Side-chain preferences of a minibinder against a Pseudomonas DUF7683 protein

A phenylalanine sits where a helix gives way to a loop in the target, a DUF7683 domain-containing protein from Pseudomonas. With the leucine next to it, it forms a hydrophobic patch on a surface rich in acidic residues. The binder that covers this site is a helical minibinder of 83 residues.

Target sequence: MTYEVYGIPANSDLAVFETDLPSTVNTETLASIMGWESEEDAFLDYRLTPEQISDIEHLATIELPKELALYLSCHA

Starting binder sequence: MTLQERVRRAVVETLYSDELFEAFLARLREEYREAGYSEESFQRKAASFRRLFALVQTGRYTEAHQPLLRAFRRQLERMLRAQ

Every structure and effect described here comes from computational prediction, not from measurement. Each mutant is made from the incumbent, the best design up to that point, and is compared with it.

At the start, binder helix 1 lies against the target loop from S12 to L14. Helix 2 and the loop after it meet the target's chain ends, M1 and A76, while helix 3 crosses the phenylalanine, target F43. Helix 4 runs from target L44 and D45 over the strands that carry E4, Y6 and E18.

The mutant R51M/R78H scores level with the starting design, which remains the incumbent. In helix 3, binder R51 only grazes target L44, and methionine finds no lasting partner. In helix 4, binder R78 forms a salt bridge with target E4 and both hydrogen-bonds to and rests against target H75, whereas histidine does none of this. The contacts do not explain why that loss is tolerated.

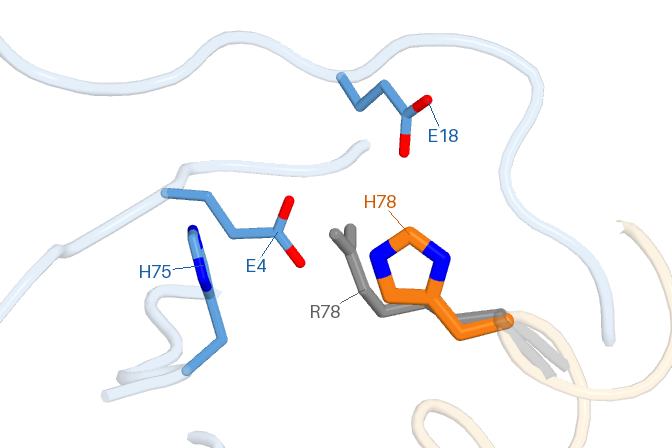
R78H beside target E4, E18 and H75, with the old side chain in gray, the new one in orange and target residues in blue. These views use one predicted model apiece and draw its polar contacts as dashes; a bond that most other predictions lack is treated as absent in the text.

S48V outperforms the starting design in silico by a wide margin and becomes the incumbent. The serine, in helix 3, only brushes target E40, F43 and L44, while valine settles against F43 and L44. Nearby, binder R51 comes to lie against target E40. The likely reason for the gain is that a branched nonpolar side chain covers the hydrophobic patch better than a small hydroxyl-bearing one.

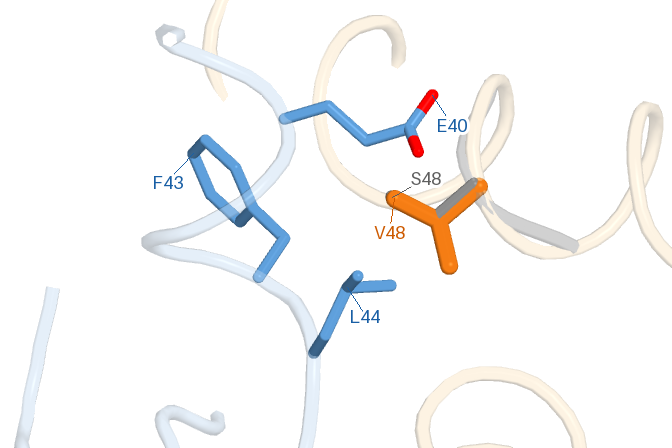
S48V with target E40, F43 and L44.

R73Y makes no appreciable difference and is not kept. The helix 4 arginine forms a salt bridge with target D13, and tyrosine substitutes a hydrogen bond while still lying against that aspartate. A neutral donor seems to serve about as well as a charged one here.

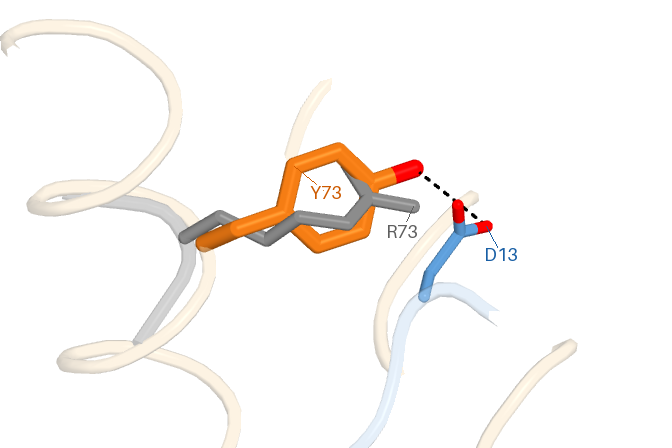
R73Y next to target D13.

R78S scores below the incumbent. Serine is too short to keep the arginine's links to target E4 and H75, and binder Y32, A35 and Y37 also lose packing against the target's chain ends. This single edit suggests that R78 contributes, although the even result with histidine, alongside R51M and before S48V, implies that the cost depends on the replacement or its context.

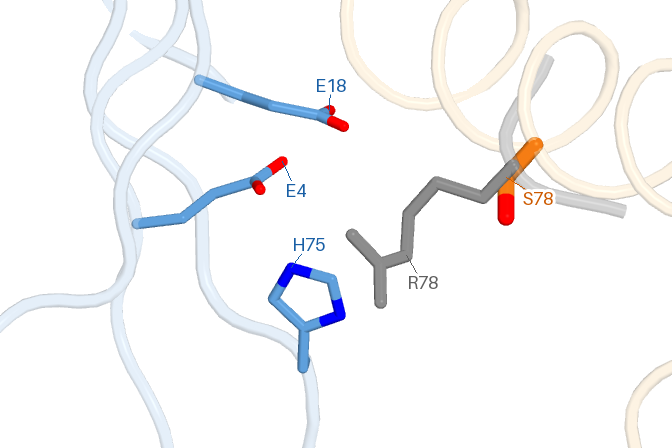
R78S with target E4, E18 and H75.

The mutant Q4E/V48S underperforms in silico. In helix 1, binder Q4 hydrogen-bonds to target S12 and the backbone of D13. Glutamate keeps the backbone bond, loses the one to S12 and brings a negative charge close to the aspartate. V48S, meanwhile, withdraws the valine from target F43 and L44. Reversing that favorable edit could explain the decline by itself, so the cost of the like charges is uncertain.

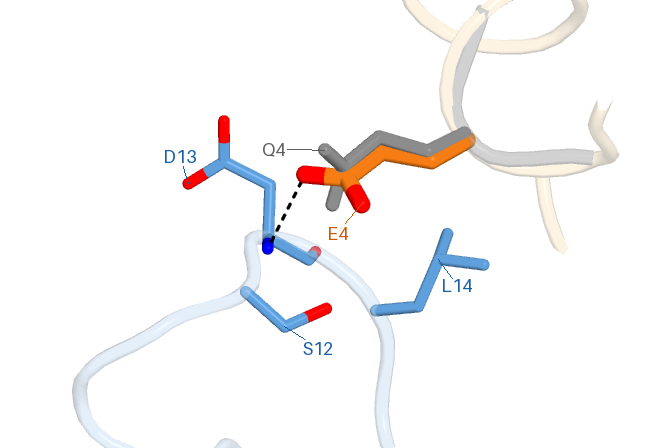
Q4E against target S12, D13 and L14.

L3K/R78V also scores below the incumbent. Lysine in helix 1 still leans on target L14 as the leucine does, presumably through its aliphatic stem, but valine at binder position 78 reaches neither E4 nor H75 of the target. A new salt bridge between binder R81 and target E18 does not rescue the mutant. The resemblance to R78S points toward position 78, without excluding a cost from L3K.

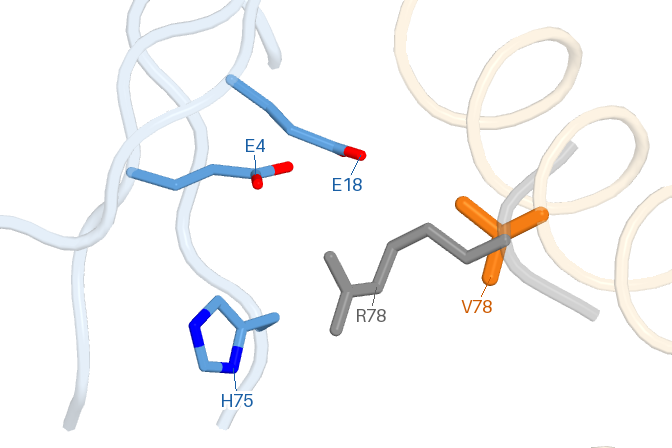
R78V near target E4, E18 and H75.

With R51M/R74M, the design underperforms in silico. Binder R74, in helix 4, bridges to target E4 and E18 while lying on Y6. Methionine touches target Y6 and A15 but has no charge to offer the glutamates. R51M removes a further salt bridge, which in this incumbent joins binder R51 to target E40. Lost charge pairing is a plausible cause, though it cannot be apportioned between the edits.

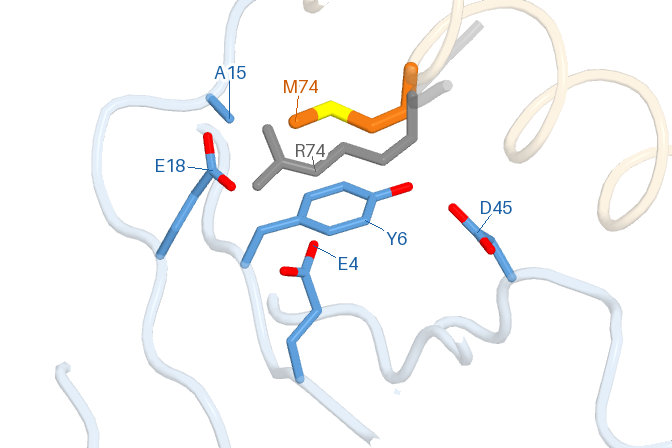
R74M among target E4, Y6, A15, E18 and D45.

A71R/R78T falls far below the incumbent. Binder A71, in helix 4, rests on target D45. Arginine there adds a salt bridge to D45, packing against L44, and hydrogen bonds to S73 and the backbone of C74, all on the target. Threonine at binder position 78 gives up target E4 and H75. The new contacts may carry a cost in fitting a long side chain into an alanine's space, but neither edit is tested alone.

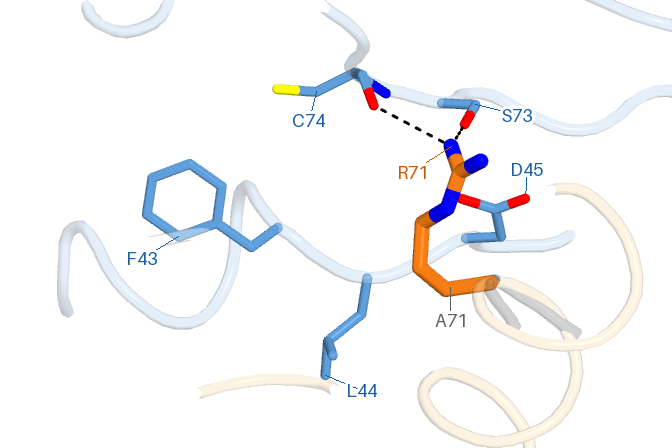
A71R with target F43, L44, D45, S73 and C74.

R74I underperforms heavily in silico. The prediction cannot place this binder on the target with confidence, so no contacts can be assigned to the isoleucine. Like methionine, it cannot replace the arginine's salt bridges to target E4 and E18, and its branched shape is less suited to a helix. Both results suggest that this acidic pair needs a long, positively charged partner.

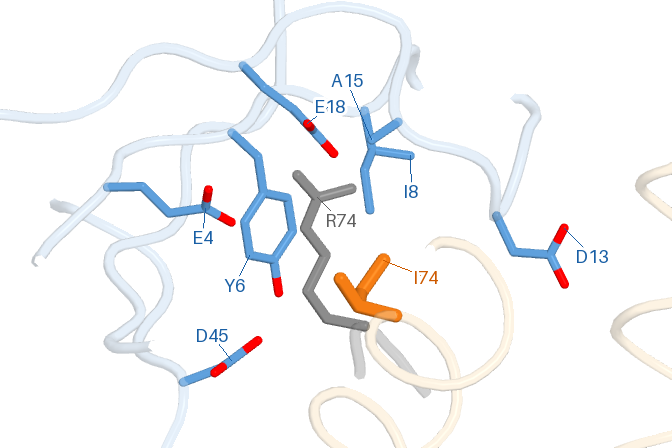
R74I with target E4, Y6, E18 and surrounding residues.

P67I/R70L scores on a par with the incumbent and is set aside. In helix 4, binder P67 touches target L44 and Y46 and shares a backbone hydrogen bond with D45, whereas isoleucine lies against target D45 and Y71. Leucine at binder position 70 keeps the arginine's packing with target Y6 and Y71 but leaves D45. Elsewhere, binder K45 gains a salt bridge to target D45 as binder R51 loses its own to E40, so gains and losses may cancel.

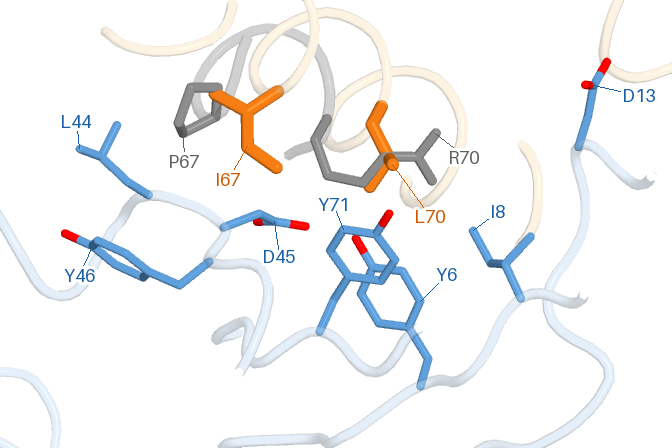
P67I and R70L with target Y6, L44, D45, Y46 and Y71.

R8E leaves the score essentially unchanged, and the arginine stays. The edit turns a helix 1 salt bridge with target D13 into a meeting of like charges, which would ordinarily be unfavorable. Binder R70 takes up a salt bridge with D13 in this mutant and may compensate.

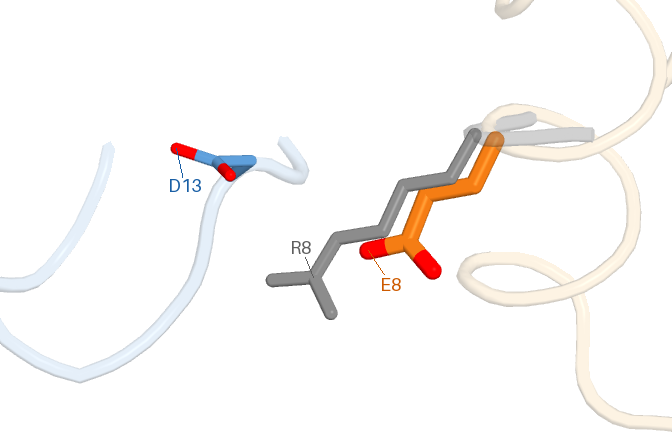
R8E beside target D13.

R8H/A35G likewise ties with the incumbent and is not carried forward. Histidine lets go of target D13, and glycine in helix 2 lacks the methyl group that touches target A76. Together with the charge reversal, this suggests that the salt bridge from binder position 8 adds little to predicted binding.

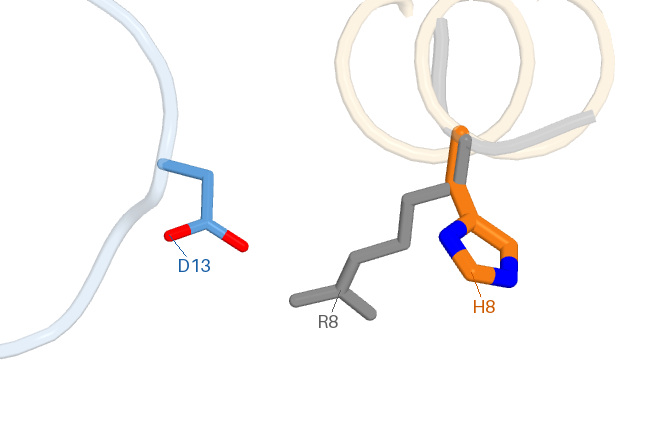
R8H beside target D13.

E77L scores below the incumbent. Binder E77, in helix 4, lies against target L14 and hydrogen-bonds to the backbone of A15. Leucine preserves the packing but cannot make the bond. Helix 1 loosens as well, with binder Q4 losing its bond to target S12 and binder V7 leaving L14. The glutamate probably helps hold this target loop in register, despite the acidic surroundings.

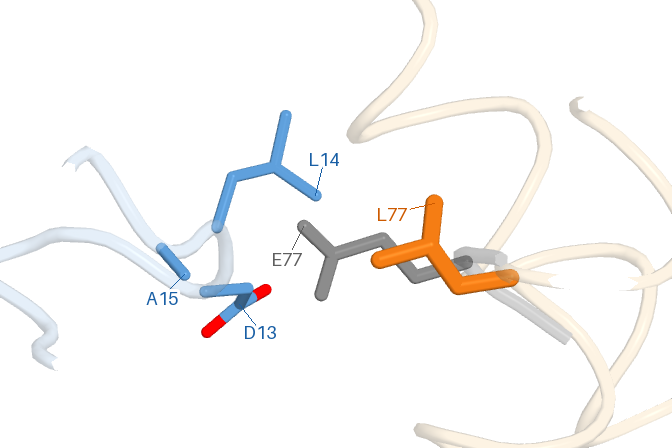
E77L against target D13, L14 and A15.

R51K/R70L outperforms the incumbent in silico and replaces it, so both edits join S48V. In this model the lysine has no stable partner, where binder R51 pairs with target E40. The leucine keeps only target Y71, where binder R70 also touches Y6 and D45. These reduced contacts do not explain the improvement. Since R70L brings no gain alongside P67I and R51K is not tested alone, the credit belongs to the pair.

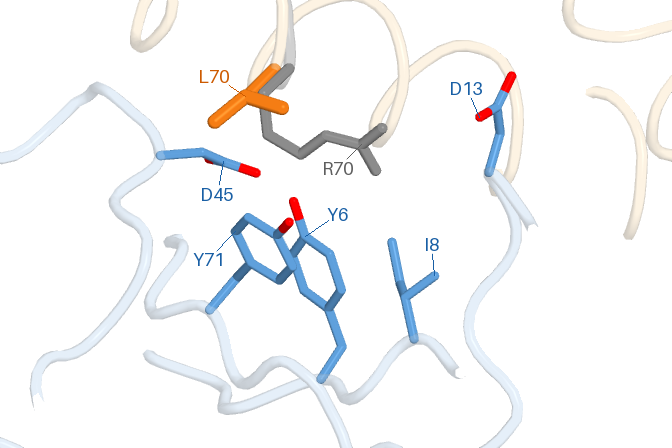
R70L with target Y6, I8, D13, D45 and Y71.

R73K scores about the same as the new incumbent and is dropped. Lysine exchanges the arginine's salt bridge and packing with target D13 for a hydrogen bond to that residue's backbone. As with tyrosine, a different polar link to D13 appears sufficient.

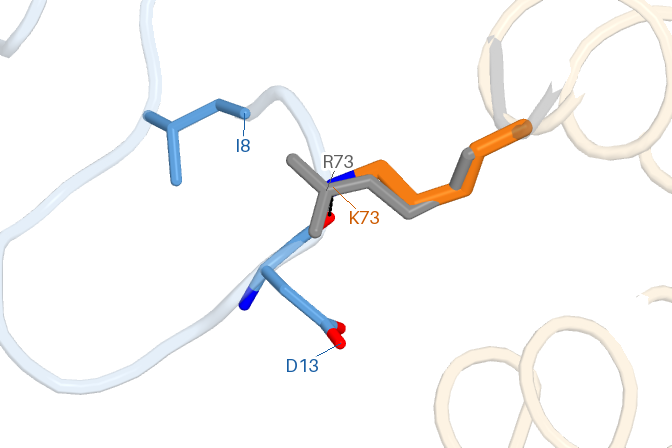
R73K near target I8 and D13.

A71H neither outperforms nor underperforms the incumbent in silico, so alanine is retained. Histidine keeps the contacts with target L44 and D45, extends to F43 and C74, and hydrogen-bonds to D45, S73 and the backbone of F43. However, binder K45 loses its bonds to the target backbone at F43 and C74, and binder V48 parts from L44. The larger side chain seems to gain contacts at its neighbors' expense.

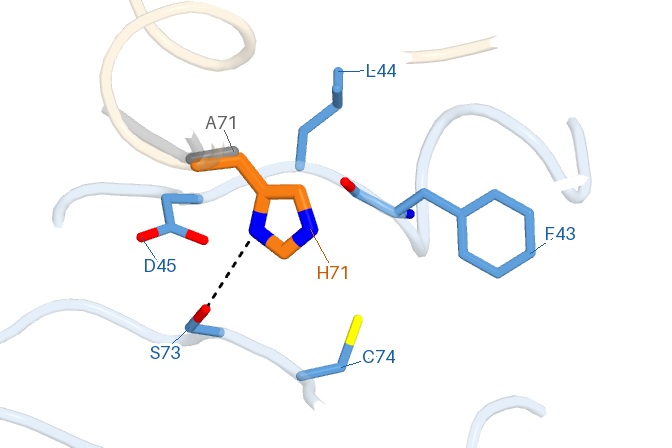
A71H among target F43, L44, D45, S73 and C74.

Y37D scores above the incumbent and is carried forward. The tyrosine, in the loop between helices 2 and 3, lies against target M1 and A76. Aspartate keeps the A76 contact and hydrogen-bonds to the backbone of M1, while binder Y32 loses its contact with that methionine. A small carboxylate may suit the start of the target chain better than an aromatic ring, though this could depend on the chain really beginning there.

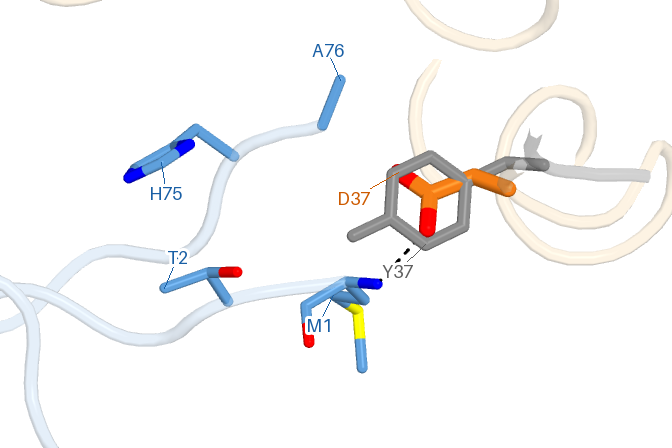
Y37D with target M1, T2, H75 and A76.

L68M matches the incumbent in silico and is not adopted. Leucine and methionine at this helix 4 position both rest against target L44, which suggests that either nonpolar side chain covers it adequately.

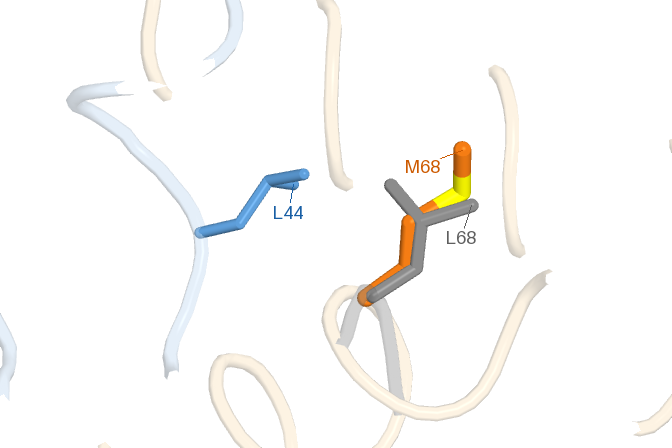
L68M against target L44.

The best design overall is S48V/R51K/R70L/Y37D, which scores far above the start and has a confidently predicted interface. In its model, binder K51 does form a salt bridge with target E40, a contact missing when the lysine first appears.

Final binder sequence: MTLQERVRRAVVETLYSDELFEAFLARLREEYREAGDSEESFQRKAAVFRKLFALVQTGRYTEAHQPLLLAFRRQLERMLRAQ

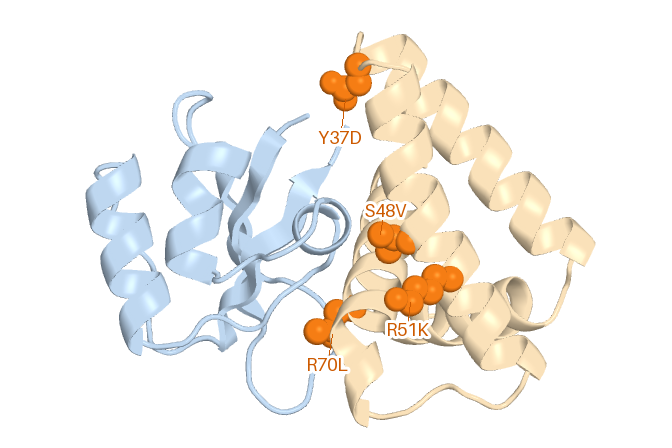
The final complex, with the target in pale blue, the binder in pale orange and the side chains that differ from the start as orange spheres.

Against this target, the predictions favor a binder that covers the hydrophobic patch and answers the acidic strands with positive charge. The clearest preferences are a compact nonpolar side chain, valine, at binder position 48 over target F43 and L44, and arginine at position 74 between target E4 and E18. Arginine at binder position 78, reaching target E4 and H75, and glutamate at position 77, bonding to the backbone of target A15, support them. Aspartate at binder position 37 is also favored, as is lysine at 51 together with leucine at 70.

Binder positions 8, 68 and 73 tolerate the replacements tried, while enlarging position 71 shows no benefit despite the added contacts. The predictions argue against serine at position 48, nonpolar side chains at 74 or 77, and short side chains at 78.